# Substitutions in a nanobody directed at a FeoA-like domain

Target, the ferrous iron transporter FeoA-like domain-containing protein from Acidithiobacillus: MTQVLSPHRLSSARAGEQVEICAIQTSAQERRRLLGLGLRPGCLAQICQGPNAQGAVLQIGSVRIALGRPWLESIAVRRFGGPTLKAGNRQDD

Starting binder, a 120-residue nanobody (VHH): QVQLVESGGGVVQPGRSLRLSCAASGFTSGITVMGWYRQAPGKQRELVASIYTDSGRANYADSVKGRFTISRDNSKNTMYLQMNSLKPEDTAVYYCAKEVYTRTDASVYWGQGTQVTVSS

Predicted starting complex, target first:
């Protein structure tokens, strides 16, 4: 059975949350740049700042990565250890 | 096209082990995450474990960490979930899933589910 997923985007995460990076759905060139900084599928990231109009700051291991707002819509995440996926709306609060 | 077939479910006593298998067929292009989800009666389906095909990195729900191990045999295109120290709370239908992310899209393929029952 195939379903179209509505996964969480990094833009929907909240500061203080830990998320699992599922996919980087950018251009290949942009994805290679992010991979070089340590942002890769399977990583657990802590949201240190944002998301807000300027973007977000992630902590992955000992490295912090600042991402501008447009990138936040192109990175699929899920809350690690959080609720299961469900159809329709998701609430951050 | 893409098919996922689970096996290995059953009825076991608390503290015992089971190993679930998920045989995948069909090709997909894109970033692929495979995983096990479970759904107990009256509850929402929840992620149990995930594994990334490119890196082999695995992540686990807190409730199973240290007891369950996800792994993959690329030569057989098969994913496994080793479930040790089973508890009654682990009773659920377990589903294999393959999540595929292309540049513009995200899709999930589900298996039919296999029942795991942990009871005295």
């Amino acid at each position: 059975m195939t379903q179209v997923l509505s996964p969480h985007r990094l833009s929907s995460a909240r500061a203080g949350e830990q998320v699992e990076i599922c996919a980087i759905q950018t251009s290949a060139q942009e994805r290679r740049r992010l991979l070089g900084l340590g942002l890769r599928p399977g990583c657990l990231a802590q949201i240190c700042q944002g998301p807000n109009a300027q973007g977000a700051v992630l902590q992955i291991g000992s490295v912090r990565i600042a991402l501008g707002r447009p990138w936040l819509e192109s990175i699929a995440v899920r809350r690690f250890g959080g609720p299961t996926l469900k159809a329709g709306n998701r609430q951050d609060d | 096209q893409v098919q996922l077939v689970e096996s290995g479910g059953g009825v076991v006593q608390p503290g015992r082990s089971l190993r679930l298998s998920c045989a995948a067929s069909g090709f997909t292009s894109g970033i692929t995450v495979m995983g096990w989800y479970r759904q107990a009666p009256g509850k929402q389906r929840e992620l149990v474990a995930s594994i990334y095909t490119d890196s082999g990195r695995a992540n686990y729900a807190d409730s199973v960490k240290g007891r369950f191990t996800i792994s993959r045999d690329n030569s057989k295109n098969t994913m496994y979930l080793q479930m040790n120290s089973l508890k009654p709370e682990d009773t659920a239908v377990y589903y294999c899933a393959k999540e595929v992310y292309t540049r513009t899209d995200a899709s999930v393929y589900w298996g039919q589910g296999t029942q795991v029952t942990v009871s005295s």

All structures and outcomes described here were computed, and none was measured in an experiment. Residues are numbered sequentially along each chain, not by an antibody scheme.

## The site

The site spanned target strands carrying E20, C22, A23 and R78, the loop at P41 and G42, and the N-terminal segment. In the binder's CDR2, S50, Y52 and N59 formed hydrogen bonds with target E20. In CDR3, E99 made a salt bridge with target R78, and Y101 lay against target P7, C22, A23, Q25 and A76. Binder A106, V108 and W110 paired backbone to backbone with target L5, Q3 and M1, respectively.

All substitutions were in the binder. Each mutant was built on and compared with the reference, the best design up to that point, and its substitutions were kept only if it became the new reference.

## CDR2 and CDR3 over the target's strands

The N59K/E99Q mutant was predicted to diminish binding. Binder N59 had hydrogen-bonded to target E20 and the G42 backbone, and binder E99 had paired with target R78. Glutamine lacks the charge for that salt bridge, and lysine may have been too long to replace asparagine. The mutant could not be placed reliably on the target, so both explanations remained inferences.

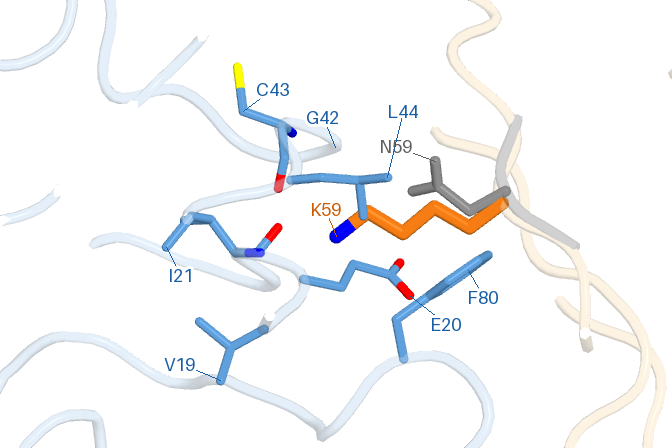
N59K laid onto the earlier design's pose near target E20, G42 and F80, with the old side chain gray, the new one orange and target residues blue. Each close-up shows one of several predicted models, with close polar atoms joined by dashes; some don't hold up in repeat predictions, and the text doesn't count them.

Together, T53I, R57Y and D105S were predicted to diminish binding. In the reference, binder R57 lay against target G42 and C43 and bonded to the G42 backbone, while binder T53 had no stable contact and D105 reached target Q25 through a backbone hydrogen bond. Loss of the arginine was a plausible cause, but no dependable structure was obtained to support this.

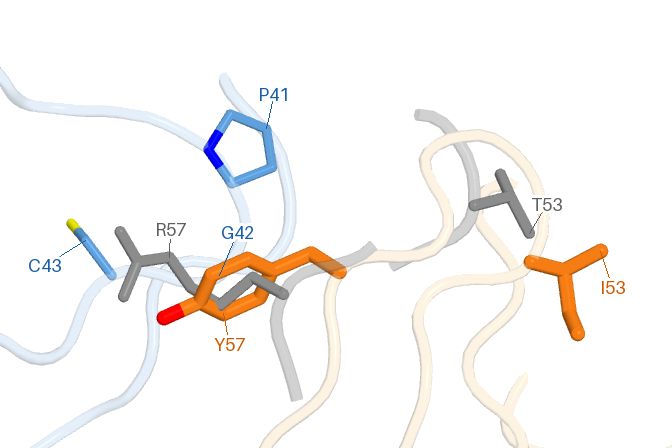
R57Y and T53I with target P41, G42 and C43.

Combining Y101F with R103S diminished predicted binding. Binder Y101 had covered the largely nonpolar patch around target C22 and A23, whereas binder R103 only grazed target Q25. Phenylalanine keeps the aromatic ring, so these contacts offered no clear explanation, and the mutant's placement was uncertain.

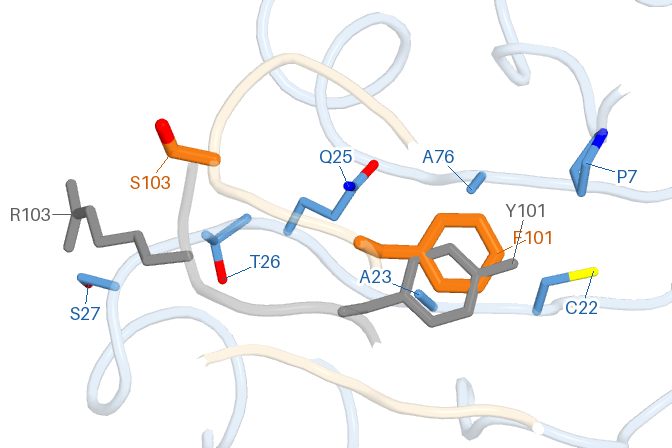
Y101F and R103S with target P7, C22, A23, Q25 and A76.

The Y52L/N59L pair was predicted to diminish binding and gave no trustworthy complex. Both original residues had hydrogen-bonded to target E20, and the tyrosine ring had also rested on target C22, P41 and G42. The leucines supplied neither a flat ring nor a polar partner for the carboxylate, and either deficit could have mattered.

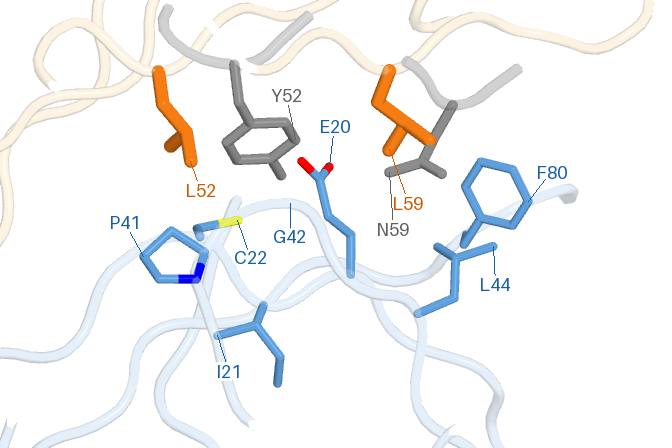
Y52L and N59L with target E20, C22, P41, G42 and F80.

For R57N/N59K/Y109L, the prediction was diminished binding. Binder R57 and N59 had each bonded to the backbone of target G42, and binder Y109 had leaned on target T2. No reliable arrangement emerged. Disruption around target G42 was possible, although N59K again appeared only alongside other changes.

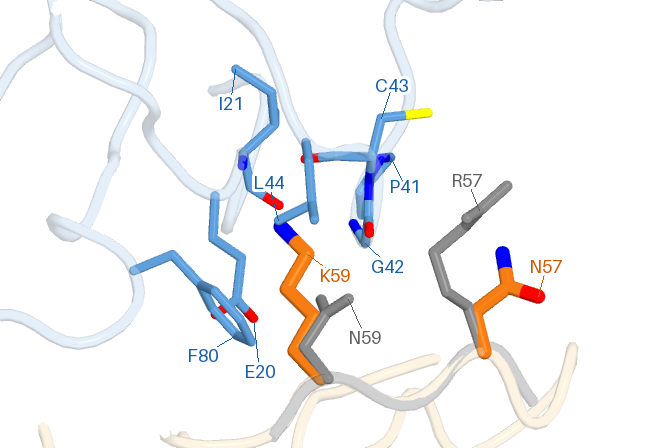
N59K and R57N laid onto the earlier design's pose near target E20, G42, C43 and F80.

The Y52F/D105L mutant was predicted to boost binding and became the reference. Binder F52 gave up the hydrogen bonds to target E20 and the I21 backbone but stayed against target E20, C22, P41 and G42, suggesting that the ring mattered more than the hydroxyl. Binder L105 retained the backbone hydrogen bond to target Q25. Elsewhere, binder V33 and E99 settled against target R78, and binder A61 against target F80. The gain could not be assigned to either substitution alone.

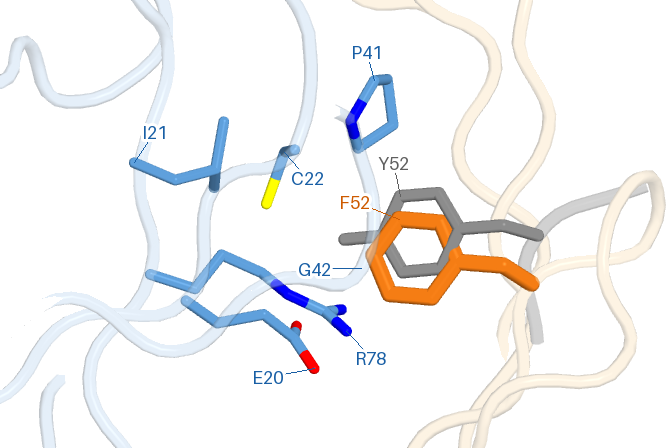
Y52F with target E20, I21, C22, P41 and G42.

## Target R78 and the N-terminal segment

Adding T32V, V33S and Y109R boosted predicted binding, and all three were carried forward. Where binder V33 had simply rested against target R78, serine formed a hydrogen bond, a reasonable match for the polar guanidinium group. Binder position 32 had no persistent contact before or after, and R109 only brushed target M1 and T2. The new hydrogen bond may have outweighed lost packing of binder E99 on target R78 and binder Y101 on target P7, but V33S was not tested alone.

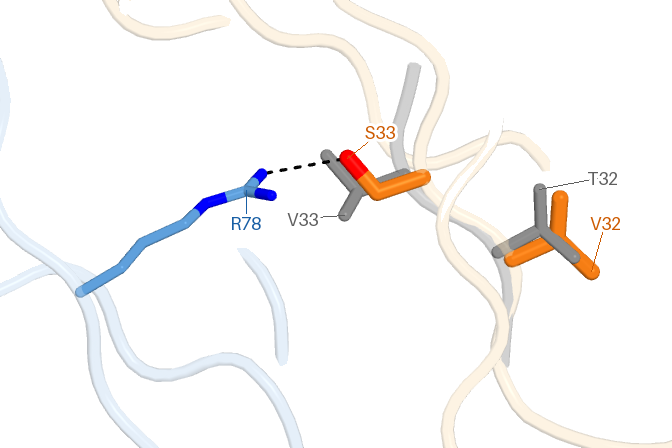
V33S and T32V with target R78.

F52Y with V108Q was predicted to diminish binding sharply, leaving no well-defined complex. Binder V108 had paired with the backbone of target Q3 and set its side chain against target L5, a nonpolar contact less suited to glutamine. Because the starting design had accommodated Y52, V108Q seemed the likelier cause of so large a loss, though the reversion may have contributed.

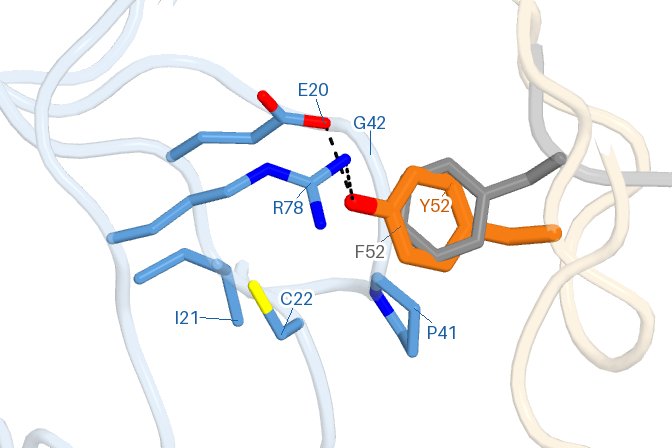
F52Y with target E20, I21, C22, P41 and G42.

The single substitution S107Y was predicted to boost binding, and this mutant became the reference. Serine had made only glancing contact with target Q3, V4 and L5, whereas tyrosine lay against target T2 and V4. Binder E99 and A106 also gained packing with target L5, and binder Y101 regained target P7. The larger ring probably helped seat the target's N-terminal segment along CDR3.

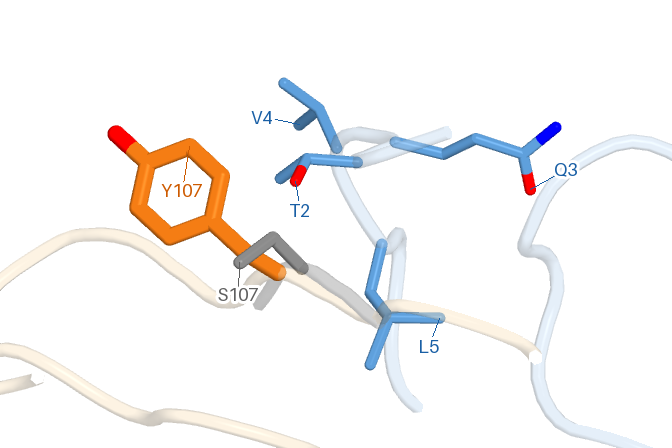
S107Y with target T2, Q3, V4 and L5.

In the S33L/Y101F/V108T mutant, predicted binding was greatly diminished. The changes removed the serine hydroxyl that bonded to target R78, took the hydroxyl from the ring covering target C22 and A23, and put a polar group on the residue facing target L5. With no credible placement of the mutant, their effects could not be separated.

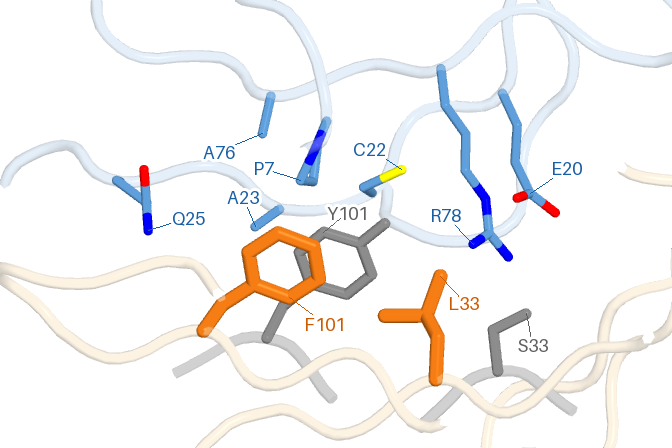
Y101F and S33L with target P7, C22, A23, A76 and R78.

## Around target E20 and G42

F52L, N59Q and R103K together were predicted to diminish binding markedly, and the geometry of the complex was unresolved. Binder F52 had covered target C22 and P41, while binder N59 linked target E20 to the G42 backbone and lay against target L44 and F80. Losing the ring or lengthening the amide could have spoiled this fit. Binder R103, which skimmed target Q25 and T26, seemed less likely to be responsible.

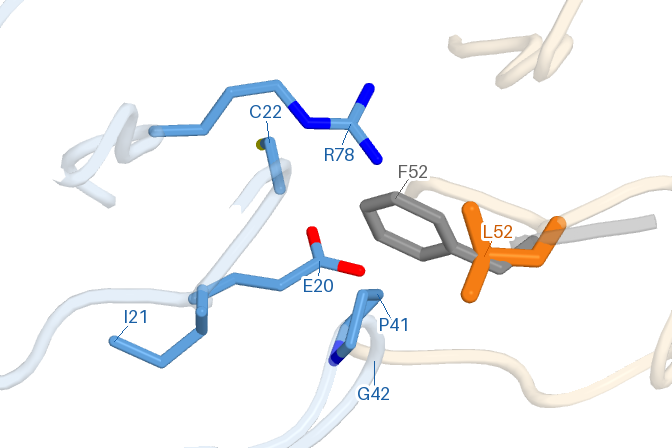
F52L with target E20, C22, P41 and G42.

On its own, S50Y was predicted to diminish binding substantially. Tyrosine still hydrogen-bonded to target E20 but pressed against target E20 and R78 instead of F80. Although binder V32 and R57 gained contacts, binder S33 lost its bond to target R78 and binder I31 left target A23 and P41. The bulky ring appeared to displace neighbouring interactions that serine had left room for.

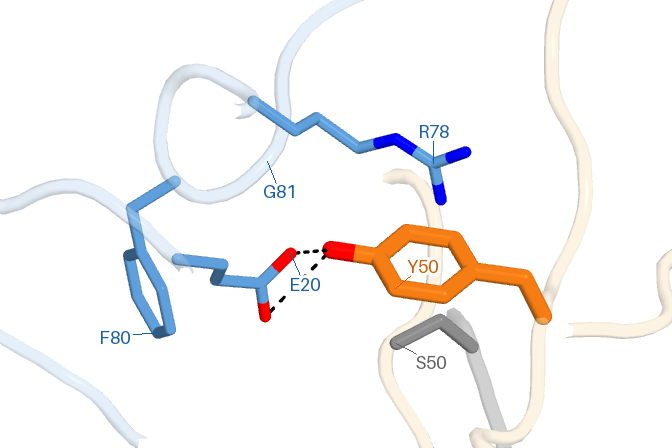
S50Y with target E20, R78 and F80.

R57H greatly diminished predicted binding. The arginine had rested on target G42 despite the nearby positive charge of target R40. The shorter histidine scarcely reached G42, and binder E99 and A106 lost their packing with target L5, while binder L105 gained contact with target V4. Any relief of charge repulsion apparently failed to compensate for the lost reach.

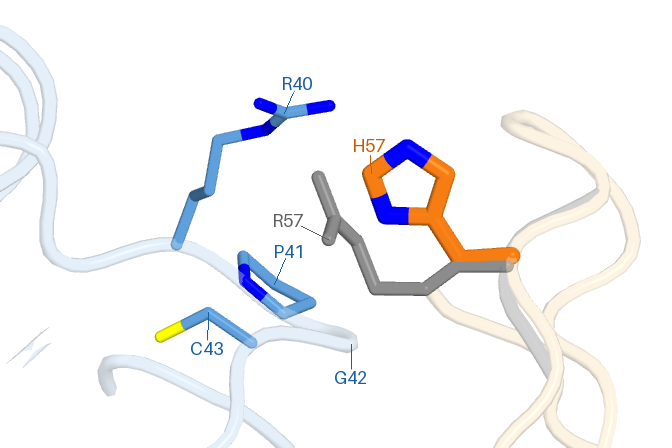
R57H with target R40, P41, G42 and C43.

## The nonpolar patch and its flanking loops

The Y101F/T104N/Y107A mutant was predicted to diminish binding severely. Alanine lost the tyrosine's contacts with target T2 and V4, and binder F101 no longer sat stably on the patch formed by target P7, C22, A23 and A76. Binder L105 also lost its bond to target Q25, while position 104 remained marginal. The result was consistent with the benefit of Y107 seen earlier, without isolating it.

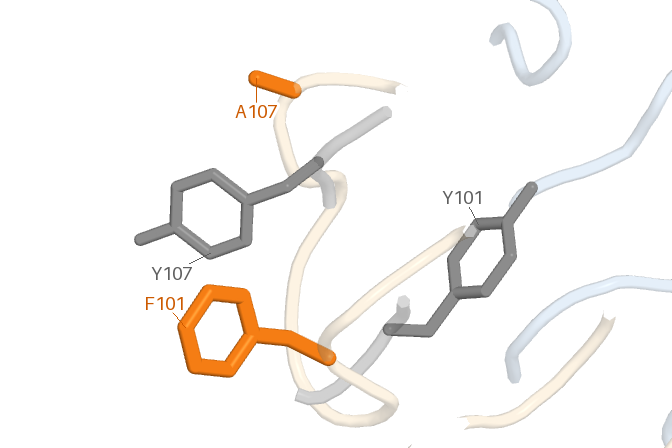
Y101F and Y107A, with the old binder laid onto the new pose and no target residue near enough to draw.

Pairing S33L with Y101F was predicted to diminish binding strongly. Binder L33 contacted target C22 and R78 without the serine's hydrogen bond, although binder Y37 gained one to R78. Binder F101 kept the tyrosine's packing partners, but binder I31 lost target P41, E99 lost target L5 and L105 lost target Q25. The local changes pointed tentatively to position 33. The outcome also showed that this pair could cause a large predicted loss without V108T.

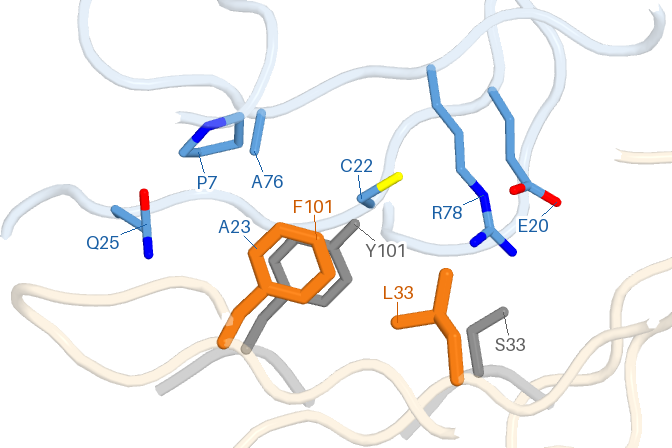
Y101F and S33L with target P7, C22, A23, A76 and R78.

With R57K, N59D and V108P, predicted binding was heavily diminished and no convincing complex emerged. Aspartate would put a negative charge beside target E20, where asparagine had made a hydrogen bond. Proline lacks a backbone NH and could have broken the pairing with target Q3, while lysine might not reproduce arginine's fit on target G42. Any of these could have contributed.

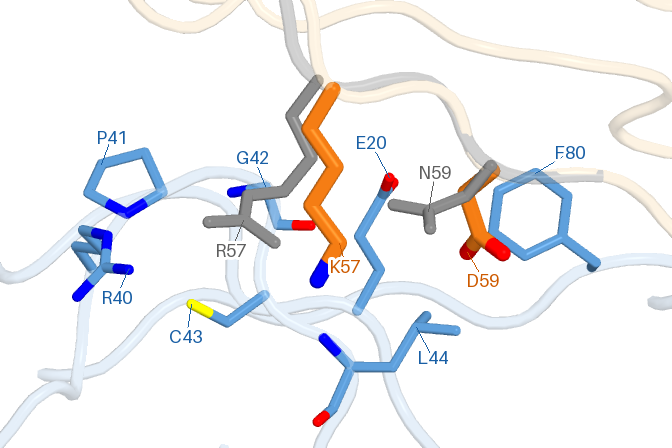
N59D and R57K laid onto the earlier design's pose near target E20, R40, G42 and F80.

T53I alone was predicted to diminish binding by a wide margin. Neither threonine nor isoleucine made lasting contact with the target, so direct contacts did not explain the result. Binder E99 and A106 lost packing with target L5, and binder T104 gained a backbone hydrogen bond to target R9, which hinted at an indirect effect on loop conformation.

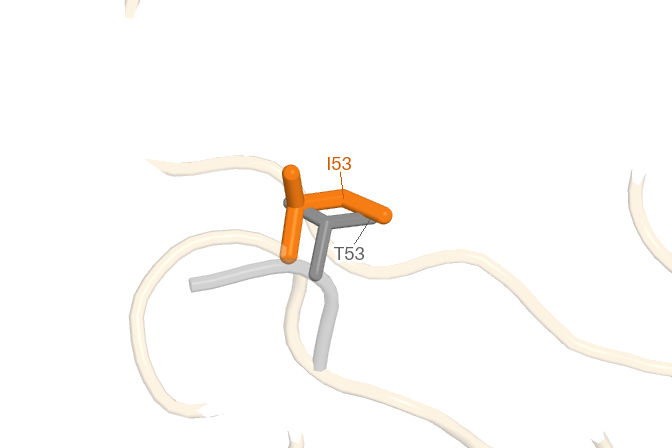
T53I, with no target residue near enough to draw.

The combination S33M/Y101H/R109T was predicted to diminish binding steeply and could not be positioned with confidence. In the reference, binder S33 bonded to target R78, Y101 covered the target's nonpolar patch, and R109 had come to hydrogen-bond with target T2. Methionine lacks the serine hydroxyl, histidine is smaller and more polar than tyrosine, and threonine is much shorter than arginine, so each interaction may have suffered.

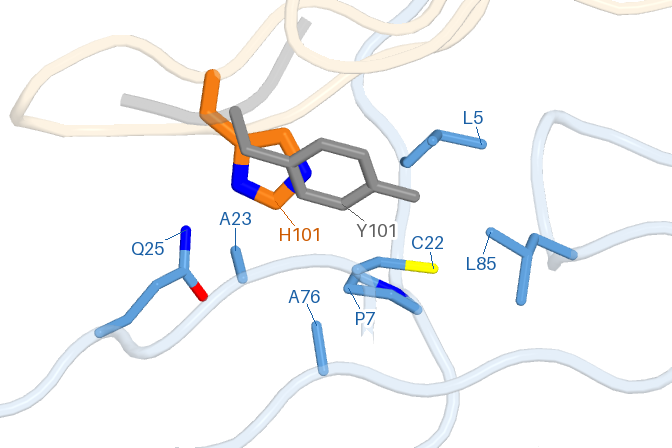
Y101H laid onto the earlier design's pose near target P7, C22, A23 and A76.

## The interface as a whole

The best design carried T32V, V33S, Y52F, D105L, S107Y and Y109R: QVQLVESGGGVVQPGRSLRLSCAASGFTSGIVSMGWYRQAPGKQRELVASIFTDSGRANYADSVKGRFTISRDNSKNTMYLQMNSLKPEDTAVYYCAKEVYTRTLAYVRWGQGTQVTVSS

Together, these substitutions were predicted to boost binding greatly over the starting design, with moderate confidence in the modelled interface.

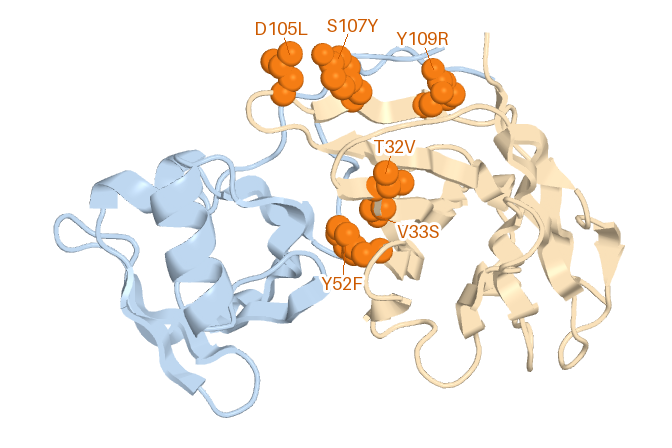
The whole final complex, with the target pale blue, the binder pale orange and side chains that differ from the start as orange spheres.

Around target E20 and R78, the predictions favored compact polar side chains at binder S33, S50 and N59, with acidic E99 supplying the salt bridge. They favored aromatic rings on the neighbouring surfaces: binder F52 over target C22 and P41, Y101 on the target patch around A23, and Y107 against target T2 and V4. Binder A106 and V108 provided backbone pairing and nonpolar contact along the target's N-terminal segment, and the long R57 side chain reached target G42.

Single substitutions gave the clearest support for binder Y107, S50, R57 and T53, the last despite having no stable target contact. The other preferences rested on combined changes. The predictions argued against a bulky ring at binder position 50, histidine at 57 and isoleucine at 53 and, less certainly, against large nonpolar residues at 33, leucine at 52, replacement of N59, E99 or Y101, and polar residues or proline at 108.